The target is a site-specific integrase from Bacillaceae, a member of a class of enzymes that recombine DNA at defined sequences. The site considered here is mostly helical, with aliphatic and aromatic side chains interspersed among lysines and arginines.

Target sequence: MNKEKLEKIKLYIQNSKSMNTQRSYASDWRHFTEWCKLNGQDPLPASASTICLYLSELATTHKYSTIKRRVSSINIAHKFKHHLPPSKEVEVQALLEGIKREIGIRQEPKKALLLQVLPA

Starting binder, a miniprotein of 82 residues: NNAINALFSAQELFEYYMIISLRARKFAGKDRETAEEALELLRFLYDVVEDYDPKTPDDREMIEIMLKKLKKLIEYMERVLG

Structure prediction before any mutation:
């Protein structure tokens, strides 16, 4: 009985192209939880250090927009269980600003290099 | 068939909840057909979550929260689409 209902839900999700954004949040969450299992970390609630390790690894291969979407999926799960969203942690905020700057350097290295050599 | 046990993890139910609830909220008042389909799936998901037997205290808490949120969302969607 419940197997049939769950299969119907799975088919609905699989067959709908218009669900891409919603599926992206769920797949982003699954990626994070799987990464946590492989790294011996608790995904919910996740510590600020766990989040920073995860985001630092993503920053080497992903666009900033992708990293922000991944943070949003983690925030949704934390809000669901009434935990402080990771994006509110000062350590996570500081890392995201650093990642944003680093990715900007990769895309415009000459401009970013000039900014780095200037005081302040 | 035999995949039903693999389909009944609390994490999988939460992922389905995330997908369907976000879609329902996005299309309520914008696309009646899409919102009605999401409502039907919310009702099915509620029944599945209600029958799920959580194996850990963390899973039990997740299931309990999910049931409360699903009930409220279903009631909201019924008012908006009624």
């Amino acid at each position: 009985m419940n197997k049939e209902k769950l299969e119907k839900i799975k088919l609905y999700i699989q067959n709908s192209k218009s669900m891409n954004t919603q599926r992206s949040y769920a797949s982003d969450w699954r990626h994070f939880t799987e990464w946590c299992k492989l790294n011996g970390q608790d995904p919910l609630p996740a510590s600020a250090s766990t989040i920073c390790l995860y985001l630092s690894e993503l920053a080497t291969t992903h666009k900033y927009s992708t990293i922000k979407r991944r943070v949003s999926s983690i925030n949704i799960a934390h809000k669901f269980k009434h935990h402080l969203p990771p994006s509110k942690e000062v350590e996570v905020q500081a890392l995201l600003e650093g990642i944003k700057r680093e990715i900007g350097i990769r895309q415009e290295p000459k401009k970013a290099l000039l900014l780095q050599v200037l005081p302040a | 068939n035999n995949a039903i046990n693999a389909l009944f993890s609390a994490q999988e139910l939460f992922e389905y909840y995330m997908i369907i609830s976000l879609r329902a909220r996005k299309f309520a008042g914008k696309d009646r057909e899409t919102a009605e389909e999401a409502l039907e799936l919310l009702r099915f998901l509620y029944d599945v979550v209600e029958d799920y037997d959580p194996k850990t205290p963390d899973d039990r808490e997740m299931i309990e929260i999910m049931l409360k949120k699903l009930k409220k969302l279903i009631e909201y969607m019924e008012r908006v689409l009624g």

The binder's second helix runs across the site, from target Leu6 and Ile13 to Trp29 and Phe80. Its third helix follows the target's N-terminal stretch between Asn2 and Tyr12, and its fourth meets target Phe80 and Lys81. Each design below is made from the best one so far, called the parent, and compared with it. All structures and changes in binding are predicted by computation, and none is measured.

## Design 1: Lys69Asn

Lys69Asn reads as a loss for predicted binding. In the parent, Lys69 of the fourth helix rests against target Phe80, whereas the variant cannot be placed reliably on the target. Lysine has a long hydrocarbon stem that can cover an aromatic ring, and the short, polar asparagine is presumably a poor substitute.

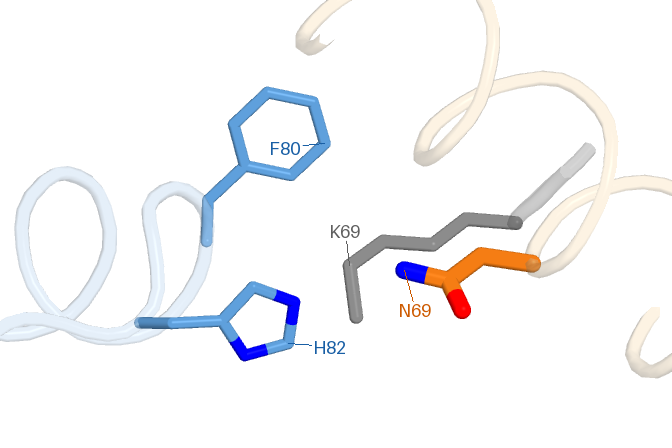
Lys69Asn beside target Phe80 and His82, with the old side chain in gray, the new one in orange and target residues in blue. These views use one predicted model apiece and draw its polar contacts as dashes; some don't hold up in repeat predictions, and the text doesn't count them.

## Design 2: Glu15Val

The binder with Glu15Val is predicted to be weaker than the parent. Glu15, on the second helix, touches target Ala26 and forms a salt bridge with target Arg30. The valine's contacts are uncertain, but it has no charge to offer the arginine, so the missing ion pair is a likely cause.

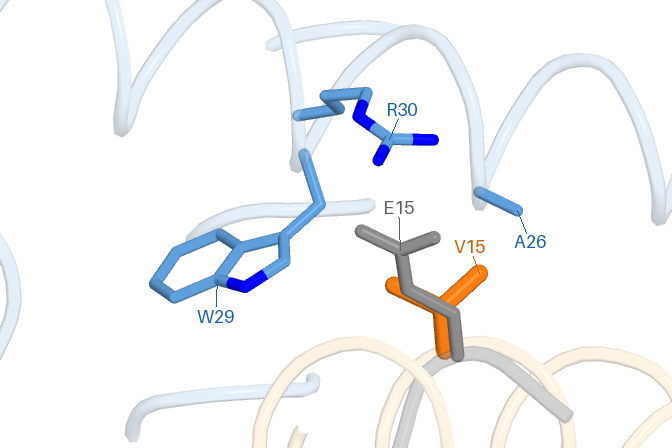
Glu15Val with target Ala26, Trp29 and Arg30.

## Design 3: Ile19Glu + Glu37Trp

Ile19Glu + Glu37Trp is expected to make a worse binder. Ile19 of the second helix sits among target Ile13, Gln22, Arg23 and Ala26, while Glu37 of the third lies against target Tyr12. No dependable arrangement emerges for the variant. Burying a carboxylate at position 19 could be costly, as could fitting a bulky indole at 37, and the two effects cannot be separated.

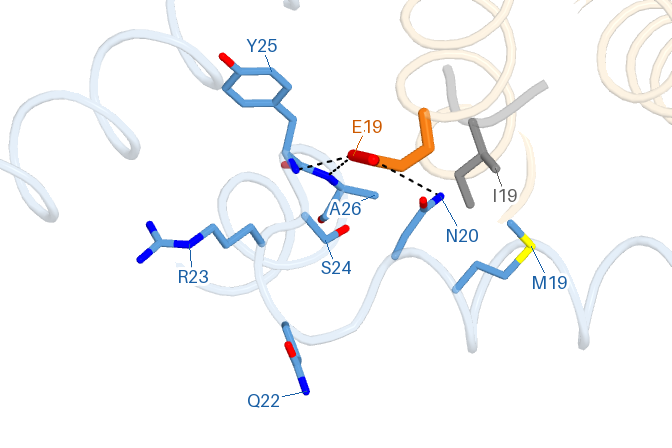
Ile19Glu among target residues including Met19, Gln22, Arg23 and Ala26.

## Design 4: Tyr16Phe + Tyr17Gln

Set against the parent, the Tyr16Phe + Tyr17Gln variant is inferior in computed binding. These neighbours on the second helix face different patches: Tyr16 contacts target Leu6, Ile9, Lys10 and Ile13, and Tyr17 contacts target Phe80. The first swap removes only a hydroxyl, while the second removes a whole ring. The latter is the larger chemical change, but the variant's position on the target is unresolved and either may be responsible.

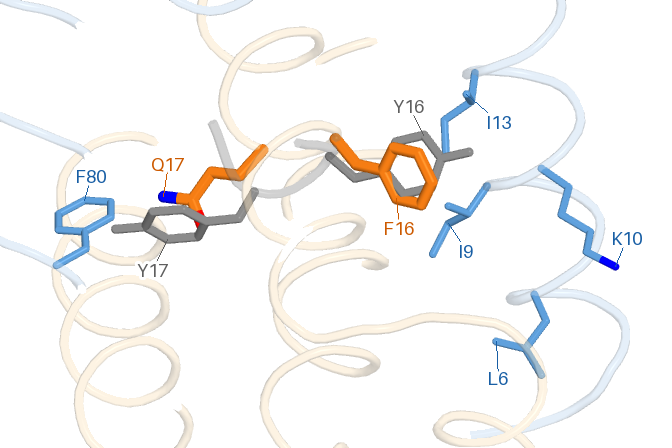
Tyr16Phe + Tyr17Gln with target Leu6, Ile9, Lys10, Ile13 and Phe80.

## Design 5: Met66Ala

Met66Ala amounts to a loss for modelled binding. Met66, on the fourth helix, is another of the binder side chains gathered around target Phe80. The variant yields no trustworthy complex, but alanine's single methyl probably falls short of a ring that the flexible methionine can reach.

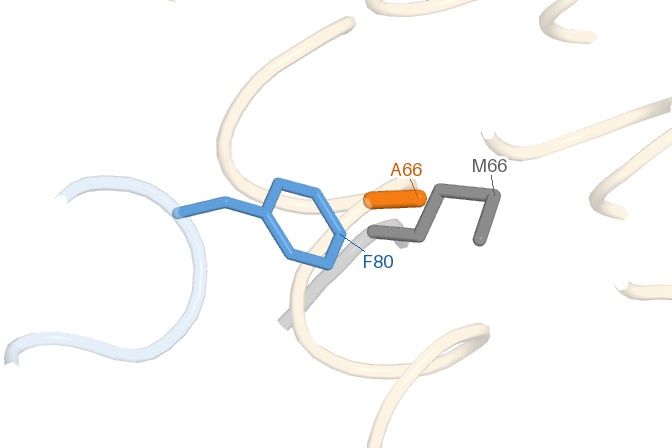
Met66Ala next to target Phe80.

## Design 6: Phe14His

With Phe14His, the binder is a weaker predicted partner than the parent. Phe14 projects from the second helix into a nonpolar patch formed by target Trp29, Ala77 and Phe80. Where the histidine would lie is unclear. It keeps a flat ring but is smaller and more polar, which suggests that this patch needs a hydrophobic side chain and that a ring alone is insufficient.

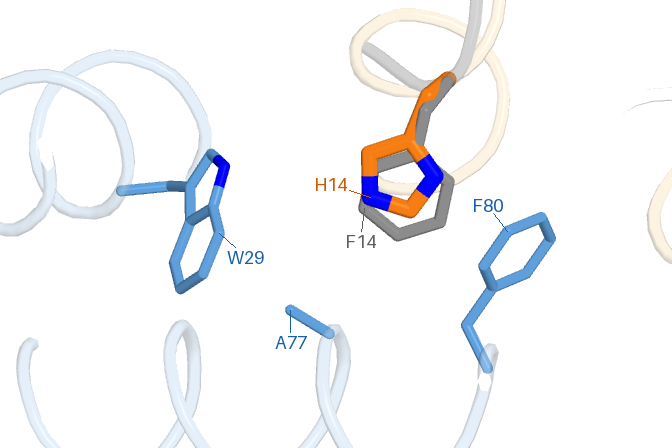
Phe14His with target Trp29, Ala77 and Phe80.

## Design 7: Glu15Thr + Tyr16Gln

The prediction for Glu15Thr + Tyr16Gln is a worse binder. The swaps remove both the charge that pairs with target Arg30 and the ring that covers target Leu6, Ile9, Lys10 and Ile13, and no replacement contacts can be assigned with confidence. The result agrees with Glu15Val, although it leaves the separate cost of changing binder Tyr16 unknown.

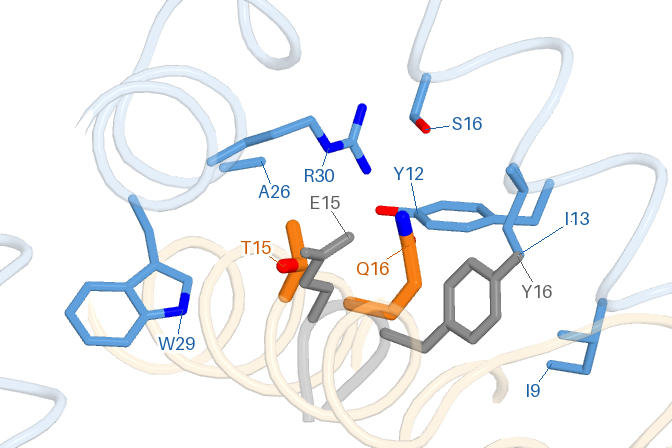
Glu15Thr + Tyr16Gln with target residues including Ile9, Ile13, Ala26 and Arg30.

## Design 8: Phe14His + Phe44Val

When Phe14His + Phe44Val is compared with the parent, its predicted binding is inferior. Phe44 of the third helix lies across target Lys5, Lys8 and Ile9, and valine would be expected to cover less of that surface, though the variant has no well-defined placement. Because Phe14His, facing target Trp29 and Phe80, is already unfavorable alone, this design does not establish a cost for Phe44Val.

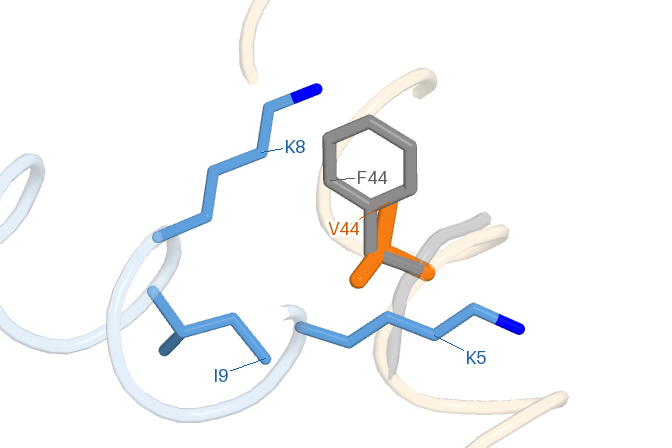
Phe44Val with target Lys5, Lys8 and Ile9.

## Design 9: Asp51Glu

Asp51Glu registers as a loss for computed binding. Asp51, on the third helix, touches target Asn2 and hydrogen bonds to it. Glutamate keeps the charge and adds one methylene, and the resulting complex is too uncertain to interpret. The contacts do not explain why so mild a swap is unfavorable.

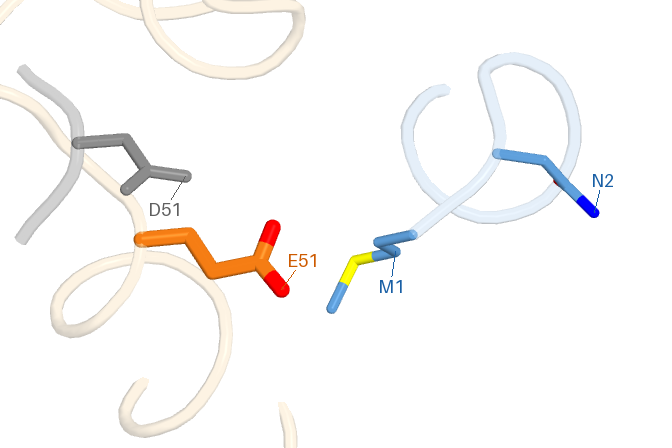
Asp51Glu near target Met1 and Asn2.

## Design 10: Asn1Asp + Leu7Glu

The binder carrying Asn1Asp + Leu7Glu is predicted to be stronger than the parent, and both swaps are carried forward. Binder position 1 has no lasting contact with the target before or after. Leu7 of the first helix touches target Leu6, a contact that glutamate gives up, while binder Ile20 now meets target Ile9.

The contacts alone offer little explanation. Two added negative charges may complement the target's lysine-rich N-terminal helix, but this is an inference, and neither swap can be credited individually.

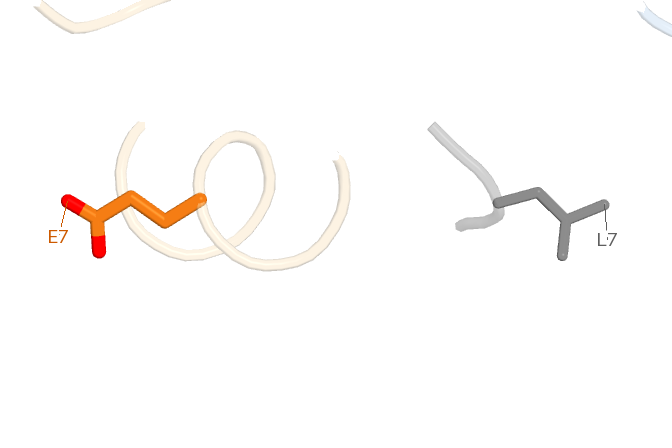
Leu7Glu, with the old binder laid onto the new pose and no target residue close enough to be drawn.

## Design 11: Leu22Asn

Leu22Asn is modelled as a worse binder. In the new parent, Leu22 of the second helix nestles against target Tyr25 and Ile76. Asparagine is not much smaller, but its amide prefers water or hydrogen-bond partners. No reliable complex is obtained, and a polarity mismatch with these hydrophobic neighbours is the plausible reason.

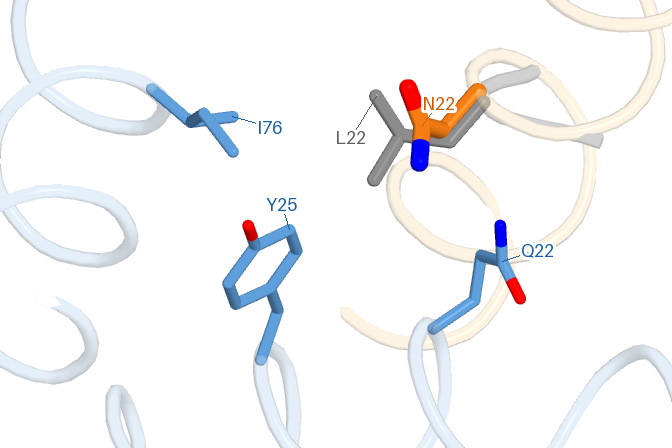
Leu22Asn with target Gln22, Tyr25 and Ile76.

## Design 12: Asp51Glu in the current parent

Set against a parent that now carries Asn1Asp + Leu7Glu, the Asp51Glu variant is about the same in predicted binding, and the swap is not kept. Glu51 preserves the aspartate's hydrogen bond to target Asn2 and also leans on that residue. Elsewhere, binder Ile4 reaches target Asn2, binder Glu7 forms a salt bridge with target Lys3, and binder Met62 touches target Lys81.

These additional contacts bring no clear advantage. The contrast with design 9 also suggests that the effect of a swap depends on the sequence into which it is introduced.

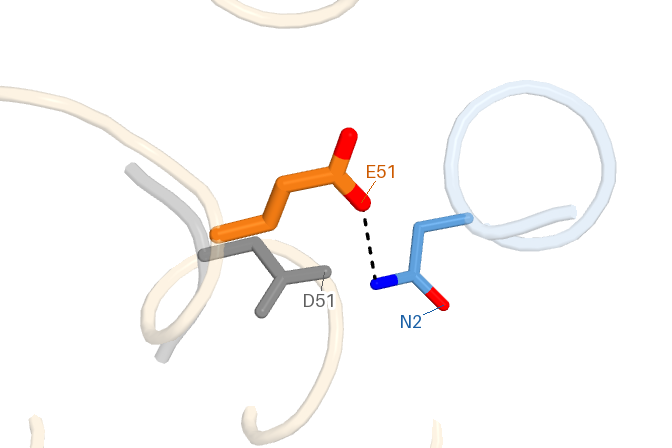
Asp51Glu beside target Asn2.

## Design 13: Ile20Pro

Ile20Pro comes out as a large loss for predicted binding. Ile20 contacts target Ile9 from within the second helix, and the variant finds no convincing position on the target. Proline lacks the backbone amide hydrogen that helical bonding requires, so the damage probably extends beyond one contact to the helix that carries much of the interface.

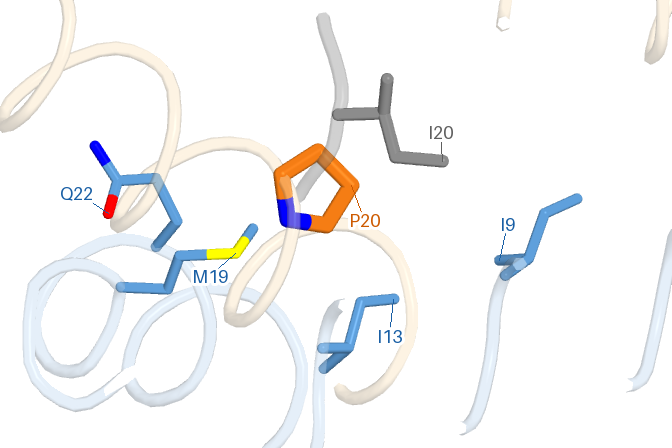
Ile20Pro, with the variant laid onto the earlier design's pose, near target Ile9, Ile13, Met19 and Gln22.

## Design 14: Phe14Glu

The binder with Phe14Glu is computed to be far weaker than the parent. The ring that fits against target Trp29, Ala77 and Phe80 gives way to a carboxylate whose location cannot be determined. Stripping water from a charge to place it in a nonpolar patch is expensive, and together with Phe14His the result points to a need for hydrophobic bulk here.

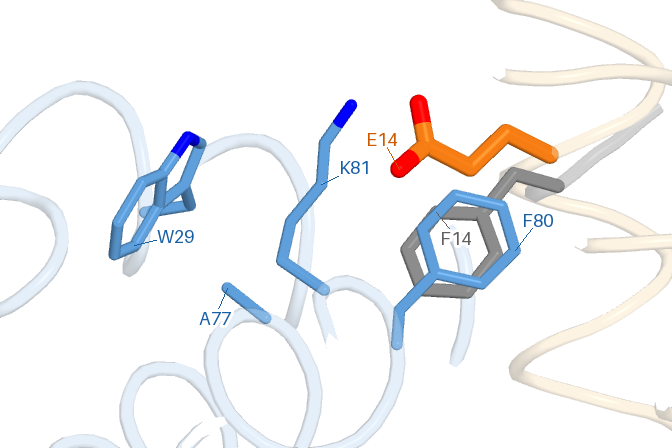
Phe14Glu with target Trp29, Ala77, Phe80 and Lys81.

## Design 15: Phe8Val

Phe8Val is expected to make a far better binder, and it joins the parent. Phe8 lies in the loop between the first two helices. It touches target Leu6 in the starting design but has no persistent contact in the current parent, whereas valine does rest on Leu6. Binder Ile4, Glu7 and Val48 also gain contacts with target Asn2, Lys3 and Lys5 respectively, while binder Glu37 loses its packing against target Tyr12.

The smaller side chain may let the first and third helices settle more closely around the target's N-terminal helix.

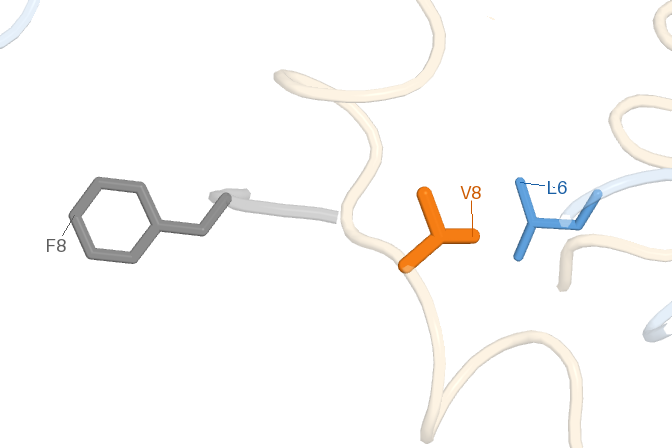
Phe8Val beside target Leu6, with the old binder laid onto the new pose.

## Design 16: Arg23Ala

Compared with the parent, the Arg23Ala variant is superior in modelled binding, and the swap is retained. Binder Arg23, on the second helix, hydrogen bonds to target Tyr12 and Ser18, including the serine's backbone, and lies against target Tyr12, Met19 and Gln22. Alanine keeps only the Met19 and Gln22 contacts. Around it, binder Phe27 reaches target Ser18, binder Leu22 reaches target Gln22, and binder Ile20 shifts from target Ile9 to Ile13. Binder Glu15 no longer touches target Ala26.

One interpretation is that the arginine's hydrogen bonds do not repay the cost of ordering and desolvating it, and that alanine, which favors helices, allows a closer fit.

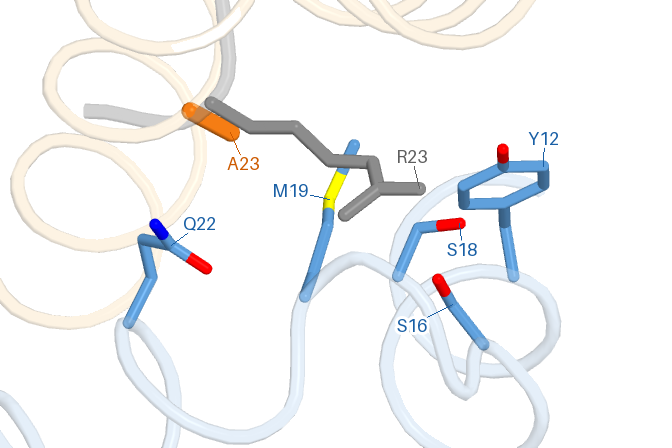
Arg23Ala with target Tyr12, Ser16, Ser18, Met19 and Gln22.

## Design 17: Gln11Met + Glu61Lys

Gln11Met + Glu61Lys is a loss for predicted binding, so the parent stands. Gln11 of the second helix only grazes target Trp29, Arg30 and Thr33, and methionine settles on Trp29. On the fourth helix, Glu61 forms a salt bridge with target Lys81, whereas lysine holds no stable contact. Binder Glu7 gains a salt bridge with target Lys3, and binder Asp51 loses its packing against target Asn2. Placing a like charge near Lys81 may outweigh the new contacts, although neither swap is tested alone.

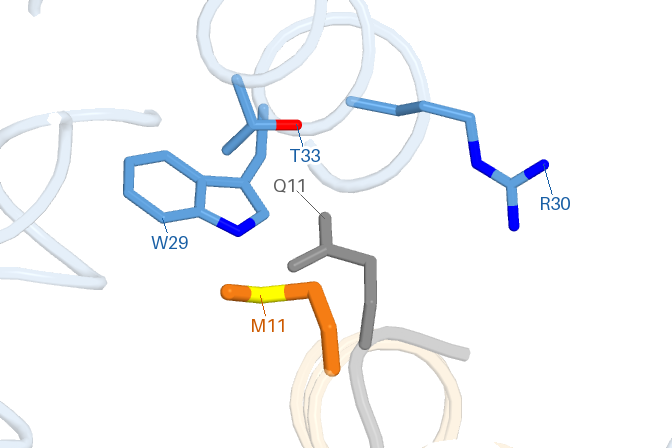
Gln11Met with target Trp29, Arg30 and Thr33.

## The overall design and the target's preferences

The best of the series is design 16, which carries Asn1Asp + Leu7Glu + Phe8Val + Arg23Ala. It is predicted to bind far better than the starting design, and its interface is modelled with confidence.

Final sequence: DNAINAEVSAQELFEYYMIISLAARKFAGKDRETAEEALELLRFLYDVVEDYDPKTPDDREMIEIMLKKLKKLIEYMERVLG

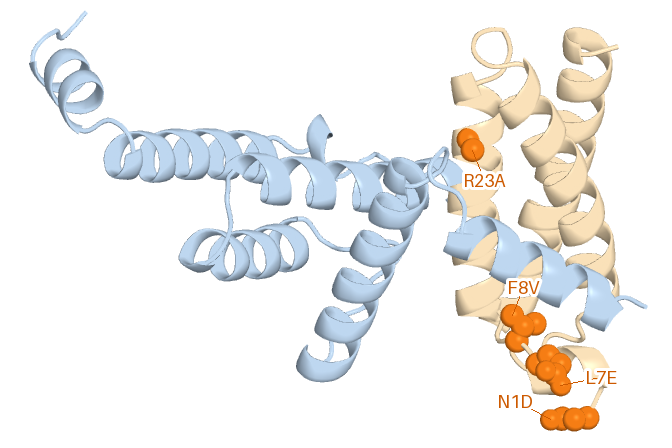
The whole final complex, with the target in pale blue, the binder in pale orange and the side chains that differ from the start as orange spheres.

The predictions favor an intact second helix with a hydrophobic face. The clearest evidence is for binder Phe14 against target Trp29, Ala77 and Phe80, and for binder Leu22 against target Tyr25 and Ile76. On the fourth helix, the long side chains of Met66 and Lys69 are preferred around target Phe80. Binder Tyr16, Tyr17, Met18, Ile19 and Phe44 extend the packing, though their individual contributions are not isolated.

Acidic residues are favored opposite the target's basic ones, most clearly binder Glu15 at target Arg30 and more tentatively binder Glu61 at target Lys81. The acidic pair at binder positions 1 and 7 is also favorable when introduced together. Smaller side chains are preferred at two binder positions, valine at 8 beside target Leu6 and alanine at 23 beside target Met19 and Gln22, even though the alanine sacrifices hydrogen bonds. The predictions disfavor polar or charged groups in the hydrophobic patches, shortened side chains around target Phe80, removal of the charge facing target Arg30, and proline within the second helix.